# Side-chain replacements in a nanobody against an HPr family protein

The target is an HPr family phosphocarrier protein from Butyricicoccus, possibly one domain of it: KKEVPIQMITIEHTVSESVFVHAQVAAELTQKIKPLSSTVRLVKDNASVDANSILSIIGMSIKGGDHISFILSGDSEKQDAKTLSAYLSEKL

The starting nanobody, numbered sequentially along its chain, is: QVQLVETGGGLVQAGGSLRLSCVASGGTFSSYAFGWFRQAPGKERDFVAGITRIGGVTYYQDSVKGRFTISRDNAKNTVYLQMNSLKPEDTAVYYCKAETGPILGDVDSPGVWGRGTLVTVSS

This is the structural model for those sequences.
Amino acid sequence: KKEVPIQMITIEHTVSESVFVHAQVAAELTQKIKPLSSTVRLVKDNASVDANSILSIIGMSIKGGDHISFILSGDSEKQDAKTLSAYLSEKL
Amino acid sequence: QVQLVETGGGLVQAGGSLRLSCVASGGTFSSYAFGWFRQAPGKERDFVAGITRIGGVTYYQDSVKGRFTISRDNAKNTVYLQMNSLKPEDTAVYYCKAETGPILGDVDSPGVWGRGTLVTVSS
């Protein structure tokens, strides 16, 4: 087994104006991220948190119009990025 | 249509430093995220470092983290890659990519490539 290239993929997303990320929305987001094999971090304003932590996501105070990024790392990061990006464009 | 021109490549001894520049023209610079990618002889083009459109969020391949720094200067329409502590395995053609989609740092995602600049690190 030879070295597999380690890449990081980032999703850049602007939150829909009608969205406020409270406990229910944060829980739904973590449910979407949980089955992904990639490590996922959520970034807003120079703060980075584990995207599998409902409490950390709530603490980011994400609201409509906010610019956020998800940084993915793992062997399936390309597919996981497509999956997560589709969810974000539809729900957030 | 944006055009990208990379400069700053050359021959450098292991342990040395280089700064690559990518000058963008013909588009709205602030509307792009940017990435640096590299292709070593006989290898596929791989991600090195990226920077987002808004907020200046940077992200790096593990093998360069702590040694390379990507930055952007919107006033000069320029993206930089500061490469420190260079190793022979960093030898490659380095490409700047202007990225247009929400998924960044992927060779296959939509975007515009520069022509590349060769970096050779001798032992």
């Amino acid at each position: 087994k030879k070295e597999v290239p380690i890449q990081m993929i980032t999703i850049e997303h602007t939150v829909s104006e009608s969205v406020f990320v409270h406990a229910q929305v944060a829980a739904e987001l973590t449910q979407k991220i949980k089955p992904l094999s990639s490590t996922v971090r959520l970034v807003k304003d120079n703060a980075s948190v584990d995207a599998n932590s409902i409490l950390s996501i709530i603490g980011m105070s994400i609201k409509g119009g906010d610019h956020i990024s998800f940084i993915l790392s793992g062997d399936s990061e390309k597919q996981d990025a497509k999956t997560l990006s589709a969810y974000l464009s539809e729900k957030l | 249509q944006v055009q990208l021109v990379e400069t700053g490549g050359g021959l450098v001894q292991a342990g040395g430093s280089l700064r690559l520049s990518c000058v963008a023209s013909g588009g709205t610079f602030s509307s792009y995220a940017f990435g640096w990618f590299r292709q070593a002889p006989g290898k596929e083009r791989d991600f090195v470092a990226g920077i987002t459109r808004i907020g200046g969020v940077t992200y790096y391949q593990d093998s360069v983290k702590g040694r390379f720094t990507i930055s952007r200067d919107n006033a000069k329409n320029t993206v930089y890659l500061q490469m420190n502590s260079l190793k022979p395995e960093d030898t490659a053609v380095y490409y700047c990519k202007a990225e247009t989609g929400p998924i960044l740092g992927d060779v296959d995602s939509p975007g515009v490539w520069g022509r590349g600049t060769l970096v050779t690190v001798s032992s």

All structures and binding effects here are model predictions, and none is an experimental finding.

## The CDR2 and CDR3 contact surface

Q: Would dropping the mutant with tyrosine in place of Arg53 mean missing a better binder?

A: No, predicted binding falls sharply. In CDR2, Arg53 lies against the target's Glu12, forming a salt bridge and a backbone hydrogen bond with it. The mutant cannot be placed reliably, so its contacts are unknown, but neutral tyrosine cannot supply that charge pairing.

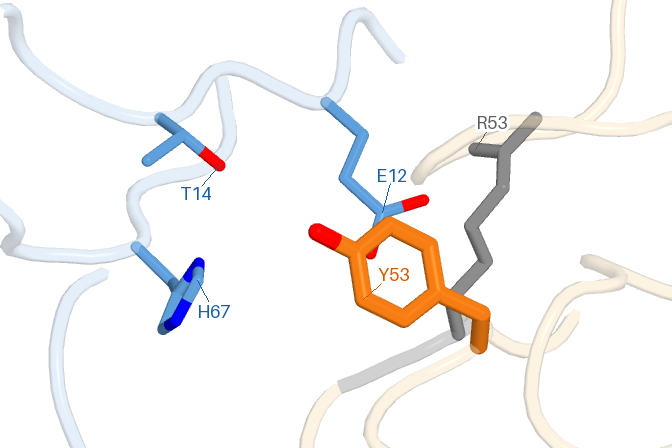
Tyrosine (orange) in place of Arg53 (gray), laid onto the earlier pose near the target's Glu12, Thr14 and His67 (blue). Here and below, any dashes link polar atoms that lie close in one sampled model; the text counts only contacts that most of the models share.

Q: Relative to the starting design, would tyrosine in place of Ile103 be expected to raise or lower binding?

A: Lower it, and by a lot. This CDR3 isoleucine rests on Ala81, Lys82 and Ser85 of a target helix. No dependable pose emerges for the mutant, though a compact hydrocarbon side chain may suit that surface better than a long ring with a polar tip.

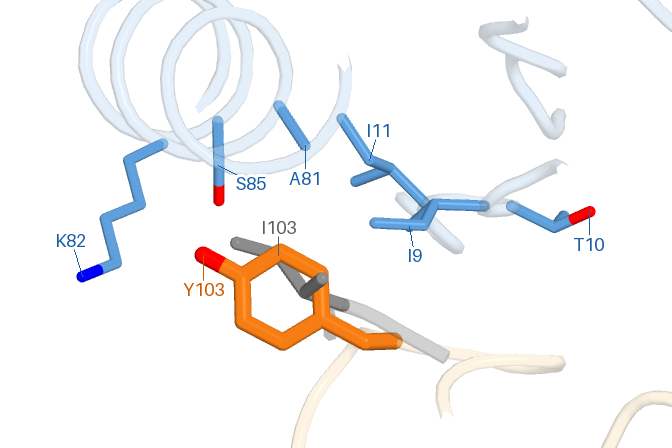
Tyrosine in place of Ile103, with the target's Ala81, Lys82 and Ser85.

Q: With phenylalanine in place of Tyr59, does the binder become less sticky toward the target?

A: No, it is predicted to become stickier, and this mutant becomes the current lead. Tyr59, in CDR2, packs on the target's Thr10 and Ile71. Phenylalanine keeps Thr10 and trades Ile71 for Met8, while the binder's Ile54 loses its backbone hydrogen bond to the target's Glu12. Shedding the hydroxyl may let the ring settle against the greasy methionine.

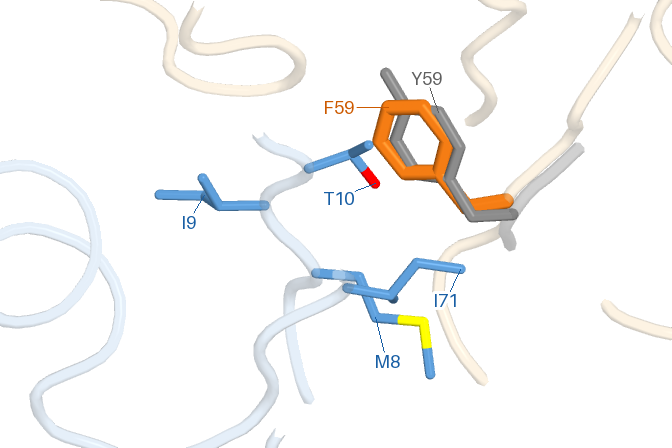
Phenylalanine in place of Tyr59, with the target's Met8, Thr10 and Ile71.

Q: With glutamate in place of Pro102, how well does the binder bind?

A: Much less well than the current lead, by prediction. Pro102 in CDR3 makes a backbone-to-backbone hydrogen bond with Glu12, on a target strand. The mutant's position is uncertain. Plausibly, the loop misses proline's rigidity, and the new negative charge is unwelcome beside Glu12.

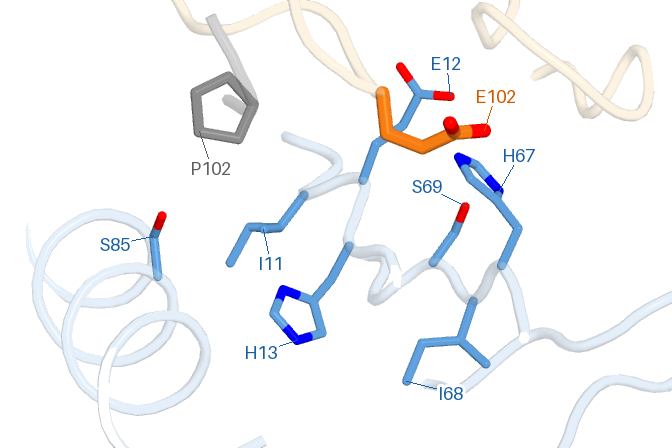
Glutamate in place of Pro102, laid onto the earlier pose near the target's Ile11, Glu12 and His13.

## Packing along the target's strands

Q: Would passing over serine in place of Thr52 cost us a better binder?

A: No, binding is predicted to decline. Thr52 in CDR2 packs against the target's Glu12, whereas serine only grazes it. Serine keeps the hydroxyl but lacks the methyl group, which suggests that this little piece of hydrocarbon helps fill the space.

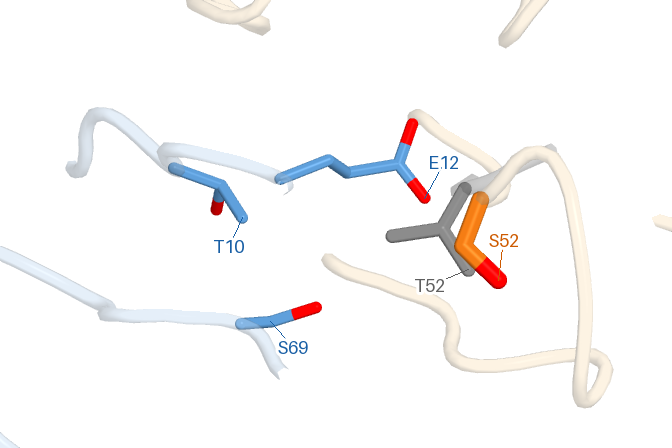
Serine in place of Thr52, with the target's Thr10, Glu12 and Ser69.

Q: Should we expect isoleucine in place of Leu104 to raise or lower binding?

A: Lower it, most likely. Both residues join the CDR3 backbone to that of the target's Thr10 by a hydrogen bond, but leucine's packing on Thr10 and Glu12 disappears. The side chains are isomers, so shape is the probable cause: isoleucine branches closer to the backbone.

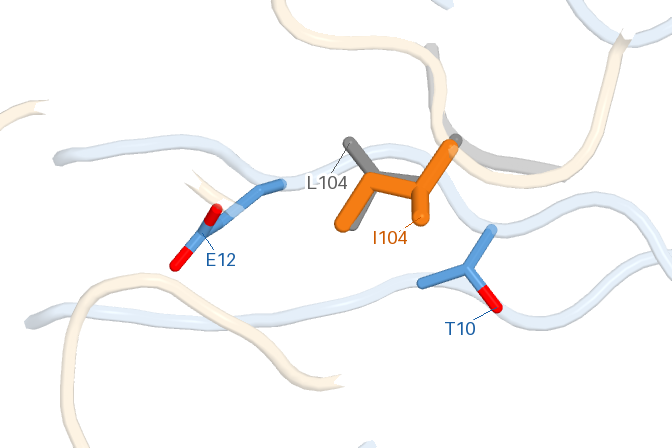
Isoleucine in place of Leu104, with the target's Thr10 and Glu12.

Q: Does threonine in place of Phe59 make the binder less sticky?

A: No, it comes out stickier in the prediction, and Thr59 is carried forward in the current lead. Threonine keeps the target's Met8, gives up Thr10 and recovers Ile71. Elsewhere, the binder's Val57, Leu104 and Asp106 stop packing on the target's Val43, Glu12 and Ile9, respectively.

These losses make the gain hard to explain from contacts alone. A ring is apparently unnecessary here, and reaching Met8 is what both favorable replacements share.

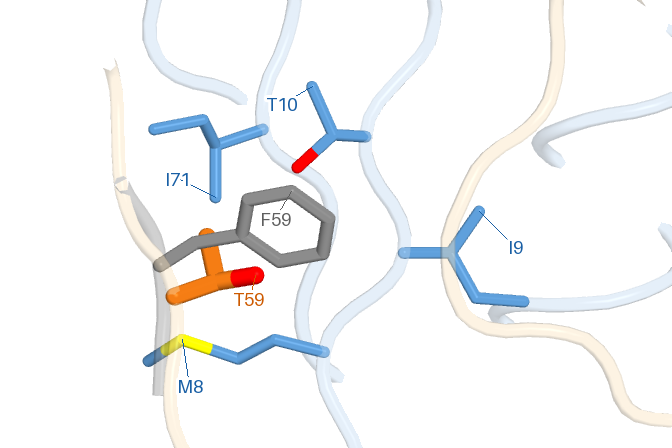
Threonine in place of Phe59, with the target's Met8, Thr10 and Ile71.

Q: How well does the binder bind once it has tyrosine in place of Thr52?

A: Probably far less well than before. Threonine's fit against the target's Glu12 gives way to a complex that cannot be modelled with confidence. Since smaller serine also does worse, the site seems to want a side chain close to threonine's size.

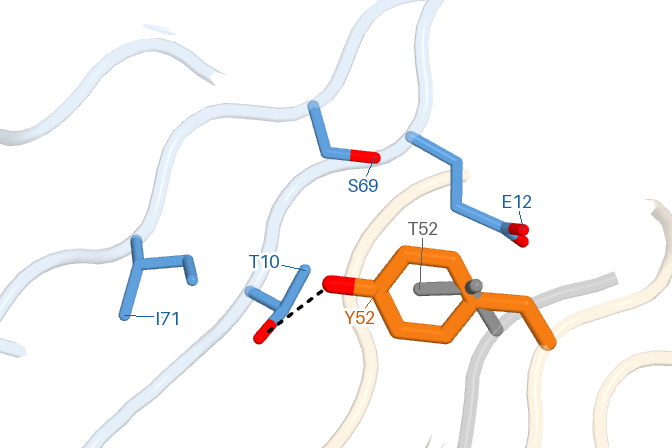
Tyrosine in place of Thr52, with the target's Thr10, Glu12, Ser69 and Ile71.

## CDR3 and the target's helical face

Q: If we set aside tryptophan in place of Asp106, do we miss a better binder?

A: No, predicted binding drops steeply. Asp106 rests against the target's Lys78 and forms a salt bridge with it. Tryptophan spreads over the target's Ile9, Lys78 and Lys82, but the salt bridge is gone, and the binder's Ile103 loses touch with Lys82. Broader coverage seems a poor exchange for a negative charge beside these lysines.

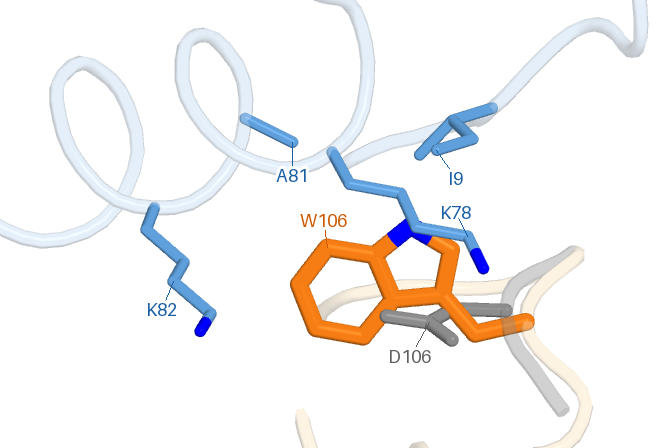
Tryptophan in place of Asp106, with the target's Ile9, Lys78 and Lys82.

Q: Relative to the current lead, is threonine in place of Ile103 expected to raise or lower binding?

A: Lower it, in all likelihood. Isoleucine's packing on the target's Ala81, Lys82 and Ser85 is lost, and threonine merely brushes Ile9 and Thr10 on the strand. It branches as isoleucine does, but is probably too short and polar to hold the helix.

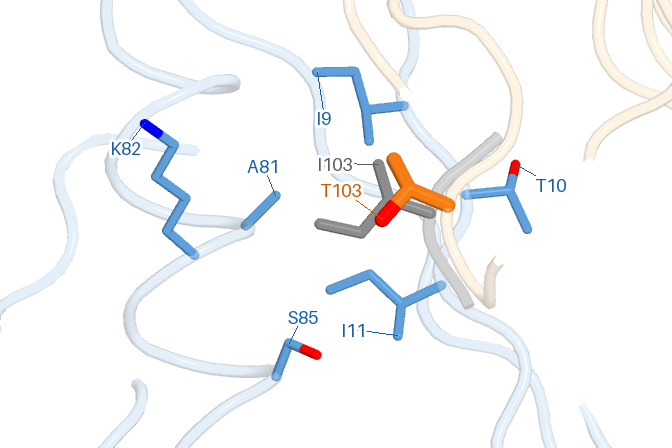
Threonine in place of Ile103, with the target's Ile9, Thr10, Ala81, Lys82 and Ser85.

Q: With proline in place of Ile103, is the binder less sticky?

A: Yes, it is predicted to be far less sticky. There is no trustworthy pose to compare with isoleucine's seat on the helix. Proline has less reach and restricts the backbone, which could disturb the hydrogen bonds that its neighbors, Pro102 and Leu104, make to the target strand.

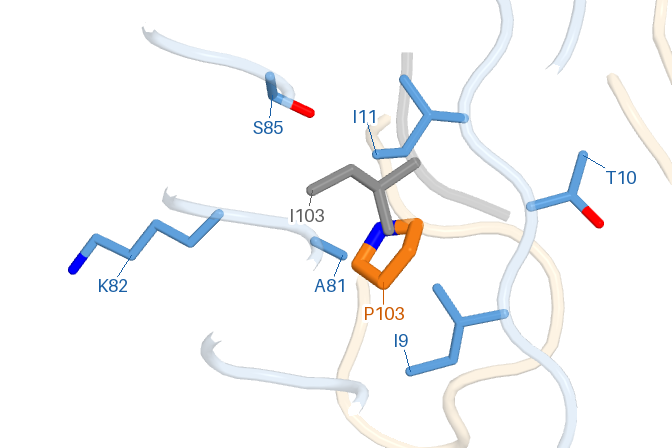
Proline in place of Ile103, with the target's Ala81, Lys82 and Ser85.

Q: After we put methionine in place of Pro102, how well does the binder bind?

A: Probably less well than before. Methionine preserves the backbone hydrogen bond to the target's Glu12 and adds packing on its Ile11, His13, Ser85 and Leu88, so the contacts do not explain the decline. Because glutamate also loses here, one reasonable inference is that proline's stiff ring holds CDR3 in a useful shape.

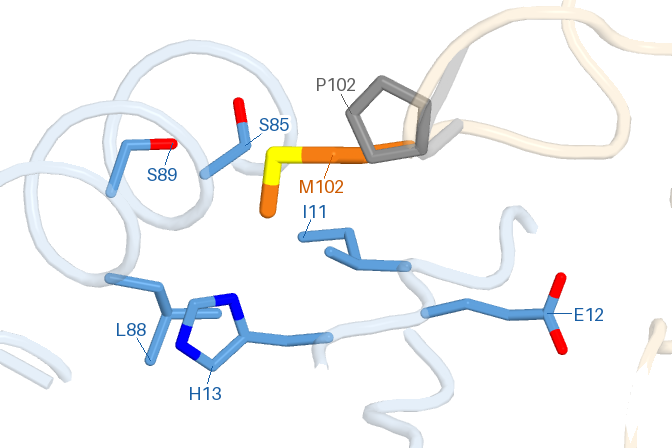
Methionine in place of Pro102, with the target's Ile11, Glu12, His13, Ser85 and Leu88.

## The CDR2 turn and the middle of CDR3

Q: Would leaving out arginine in place of Ile54 mean overlooking a better binder?

A: No, it is predicted to bind about the same, and the current lead keeps Ile54. Either side chain leans on the target's His67, and in the mutant the binder's Val57 gains packing on the target's Val43 and Ile71. The hydrocarbon stem of arginine may stand in for isoleucine while its charge stays in water.

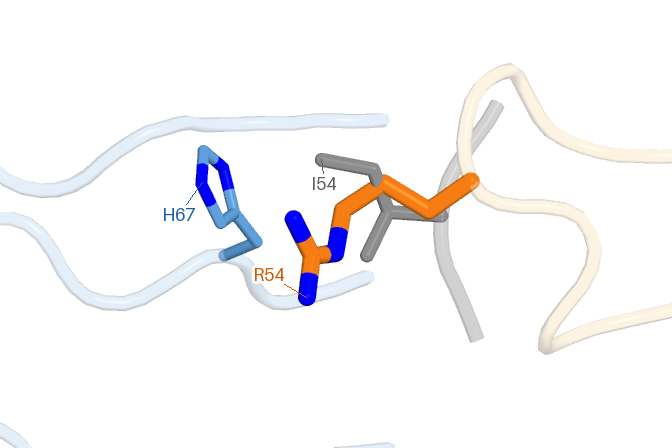
Arginine in place of Ile54, with the target's His67.

Q: Which way would leucine in place of Gly105 be expected to move binding?

A: Down, and a long way. This CDR3 glycine only skims the target's Gln7, Met8 and Ile9, and the leucine mutant finds no convincing pose. A light contact need not mean spare room: the loop may depend on glycine's small size or on backbone angles that leucine resists.

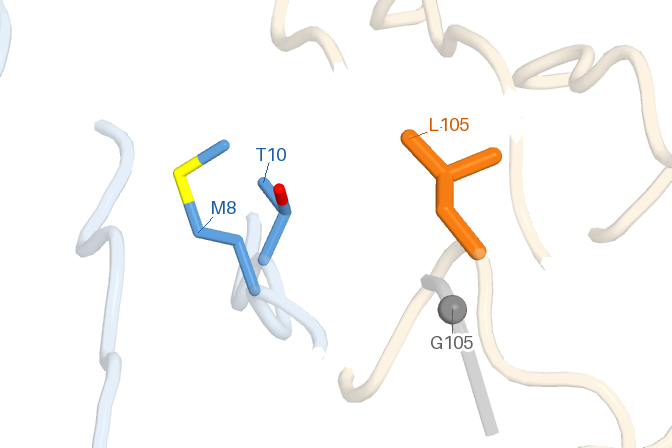
Leucine in place of Gly105, with the target's Met8 and Thr10.

Q: Does the binder lose stickiness with tyrosine in place of Leu104?

A: Yes, the predicted loss is large. Tyrosine keeps leucine's backbone hydrogen bond and packing with the target's Thr10, and adds packing on Glu12. The binder's Ile54 also regains its backbone hydrogen bond to Glu12, and Val57 again meets the target's Val43. Nothing in these contacts accounts for the loss, although this result and the isoleucine one both suggest a preference for leucine's shape.

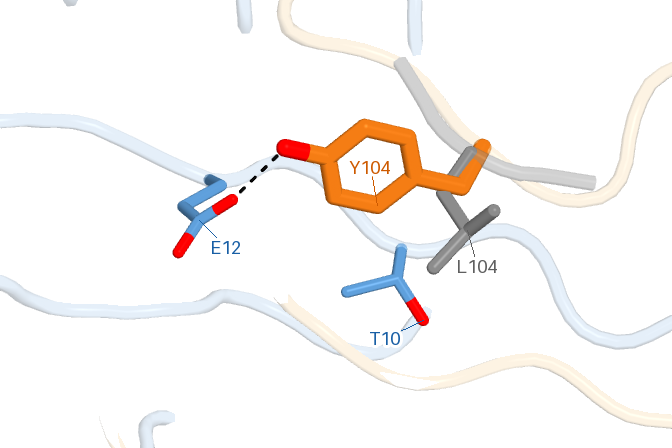
Tyrosine in place of Leu104, with the target's Thr10 and Glu12.

Q: With tryptophan in place of Gly55, how well does the binder bind?

A: Probably much less well. Gly55 in CDR2 hardly meets the target's Asn46, while tryptophan packs on the target's Asp45 and hydrogen-bonds to the backbone of His67. Those additions leave the decline unexplained, but a bulky residue may strain a turn that favors glycine.

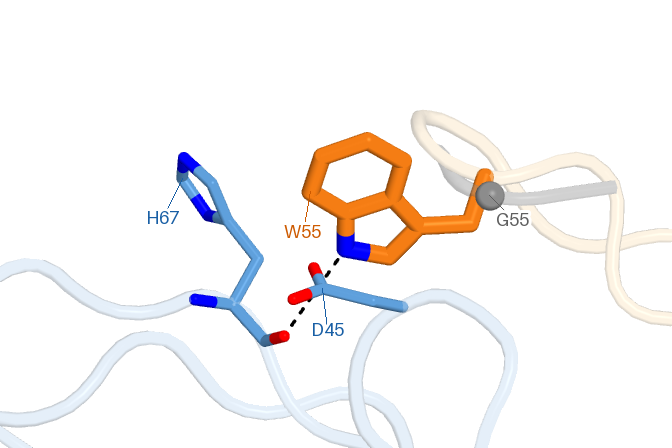
Tryptophan in place of Gly55, with the target's Asp45 and His67.

Q: Now that the current lead carries Thr59, would dropping tyrosine in place of Ile103 mean missing a better binder?

A: No, predicted binding declines, though less severely than when this replacement is made in the starting design. Here tyrosine retains the target's Ala81, Lys82 and Ser85 and also reaches Ile9 and Ile11. The ring can therefore be accommodated, and the contacts do not show why it does worse. Isoleucine may simply match this surface more comfortably.

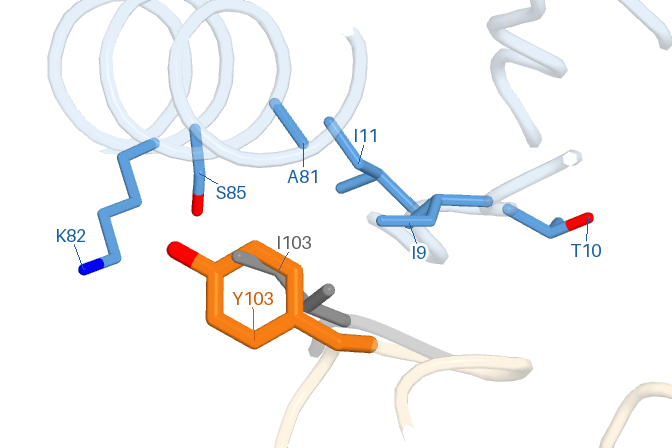
Tyrosine in place of Ile103, with the target's Ile9, Ile11, Ala81, Lys82 and Ser85.

## What this target wants from a binder

The best design overall differs from the start only by threonine in place of Tyr59, reached by way of phenylalanine. It is predicted to bind better than the start, with a moderately confident interface.

Its sequence is: QVQLVETGGGLVQAGGSLRLSCVASGGTFSSYAFGWFRQAPGKERDFVAGITRIGGVTTYQDSVKGRFTISRDNAKNTVYLQMNSLKPEDTAVYYCKAETGPILGDVDSPGVWGRGTLVTVSS

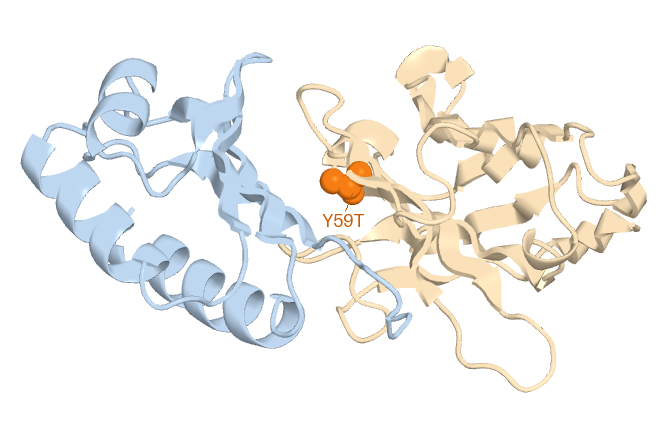
The whole final complex, with the target pale blue, the binder pale orange and the changed side chain, Thr59, as orange spheres.

The predictions favor a binder that grips the target strand containing Thr10 and Glu12. Pro102 and Leu104 supply backbone hydrogen bonds, Thr52 provides a small, snug side chain against Glu12, and Arg53 pairs with its charge. On the target's helix, they favor a compact hydrophobic residue, Ile103, against Ala81, Lys82 and Ser85, and an acidic one, Asp106, opposite Lys78.

Binder position 59 does best with threonine, touching the target's Met8 and Ile71, while position 54 accepts either isoleucine or arginine against His67. The framework's Asp62 also rests on the target's Ile6, though its contribution is untested.

The predictions argue against giving up either salt bridge, replacing Pro102, shrinking Thr52 or Ile103, or rebranching Leu104. They also disfavor large rings at binder positions 52, 103 and 104, and bulky residues in place of Gly55 or Gly105. Against this target, touching more residues often goes with weaker predicted binding, and matching shape and charge appears to matter more.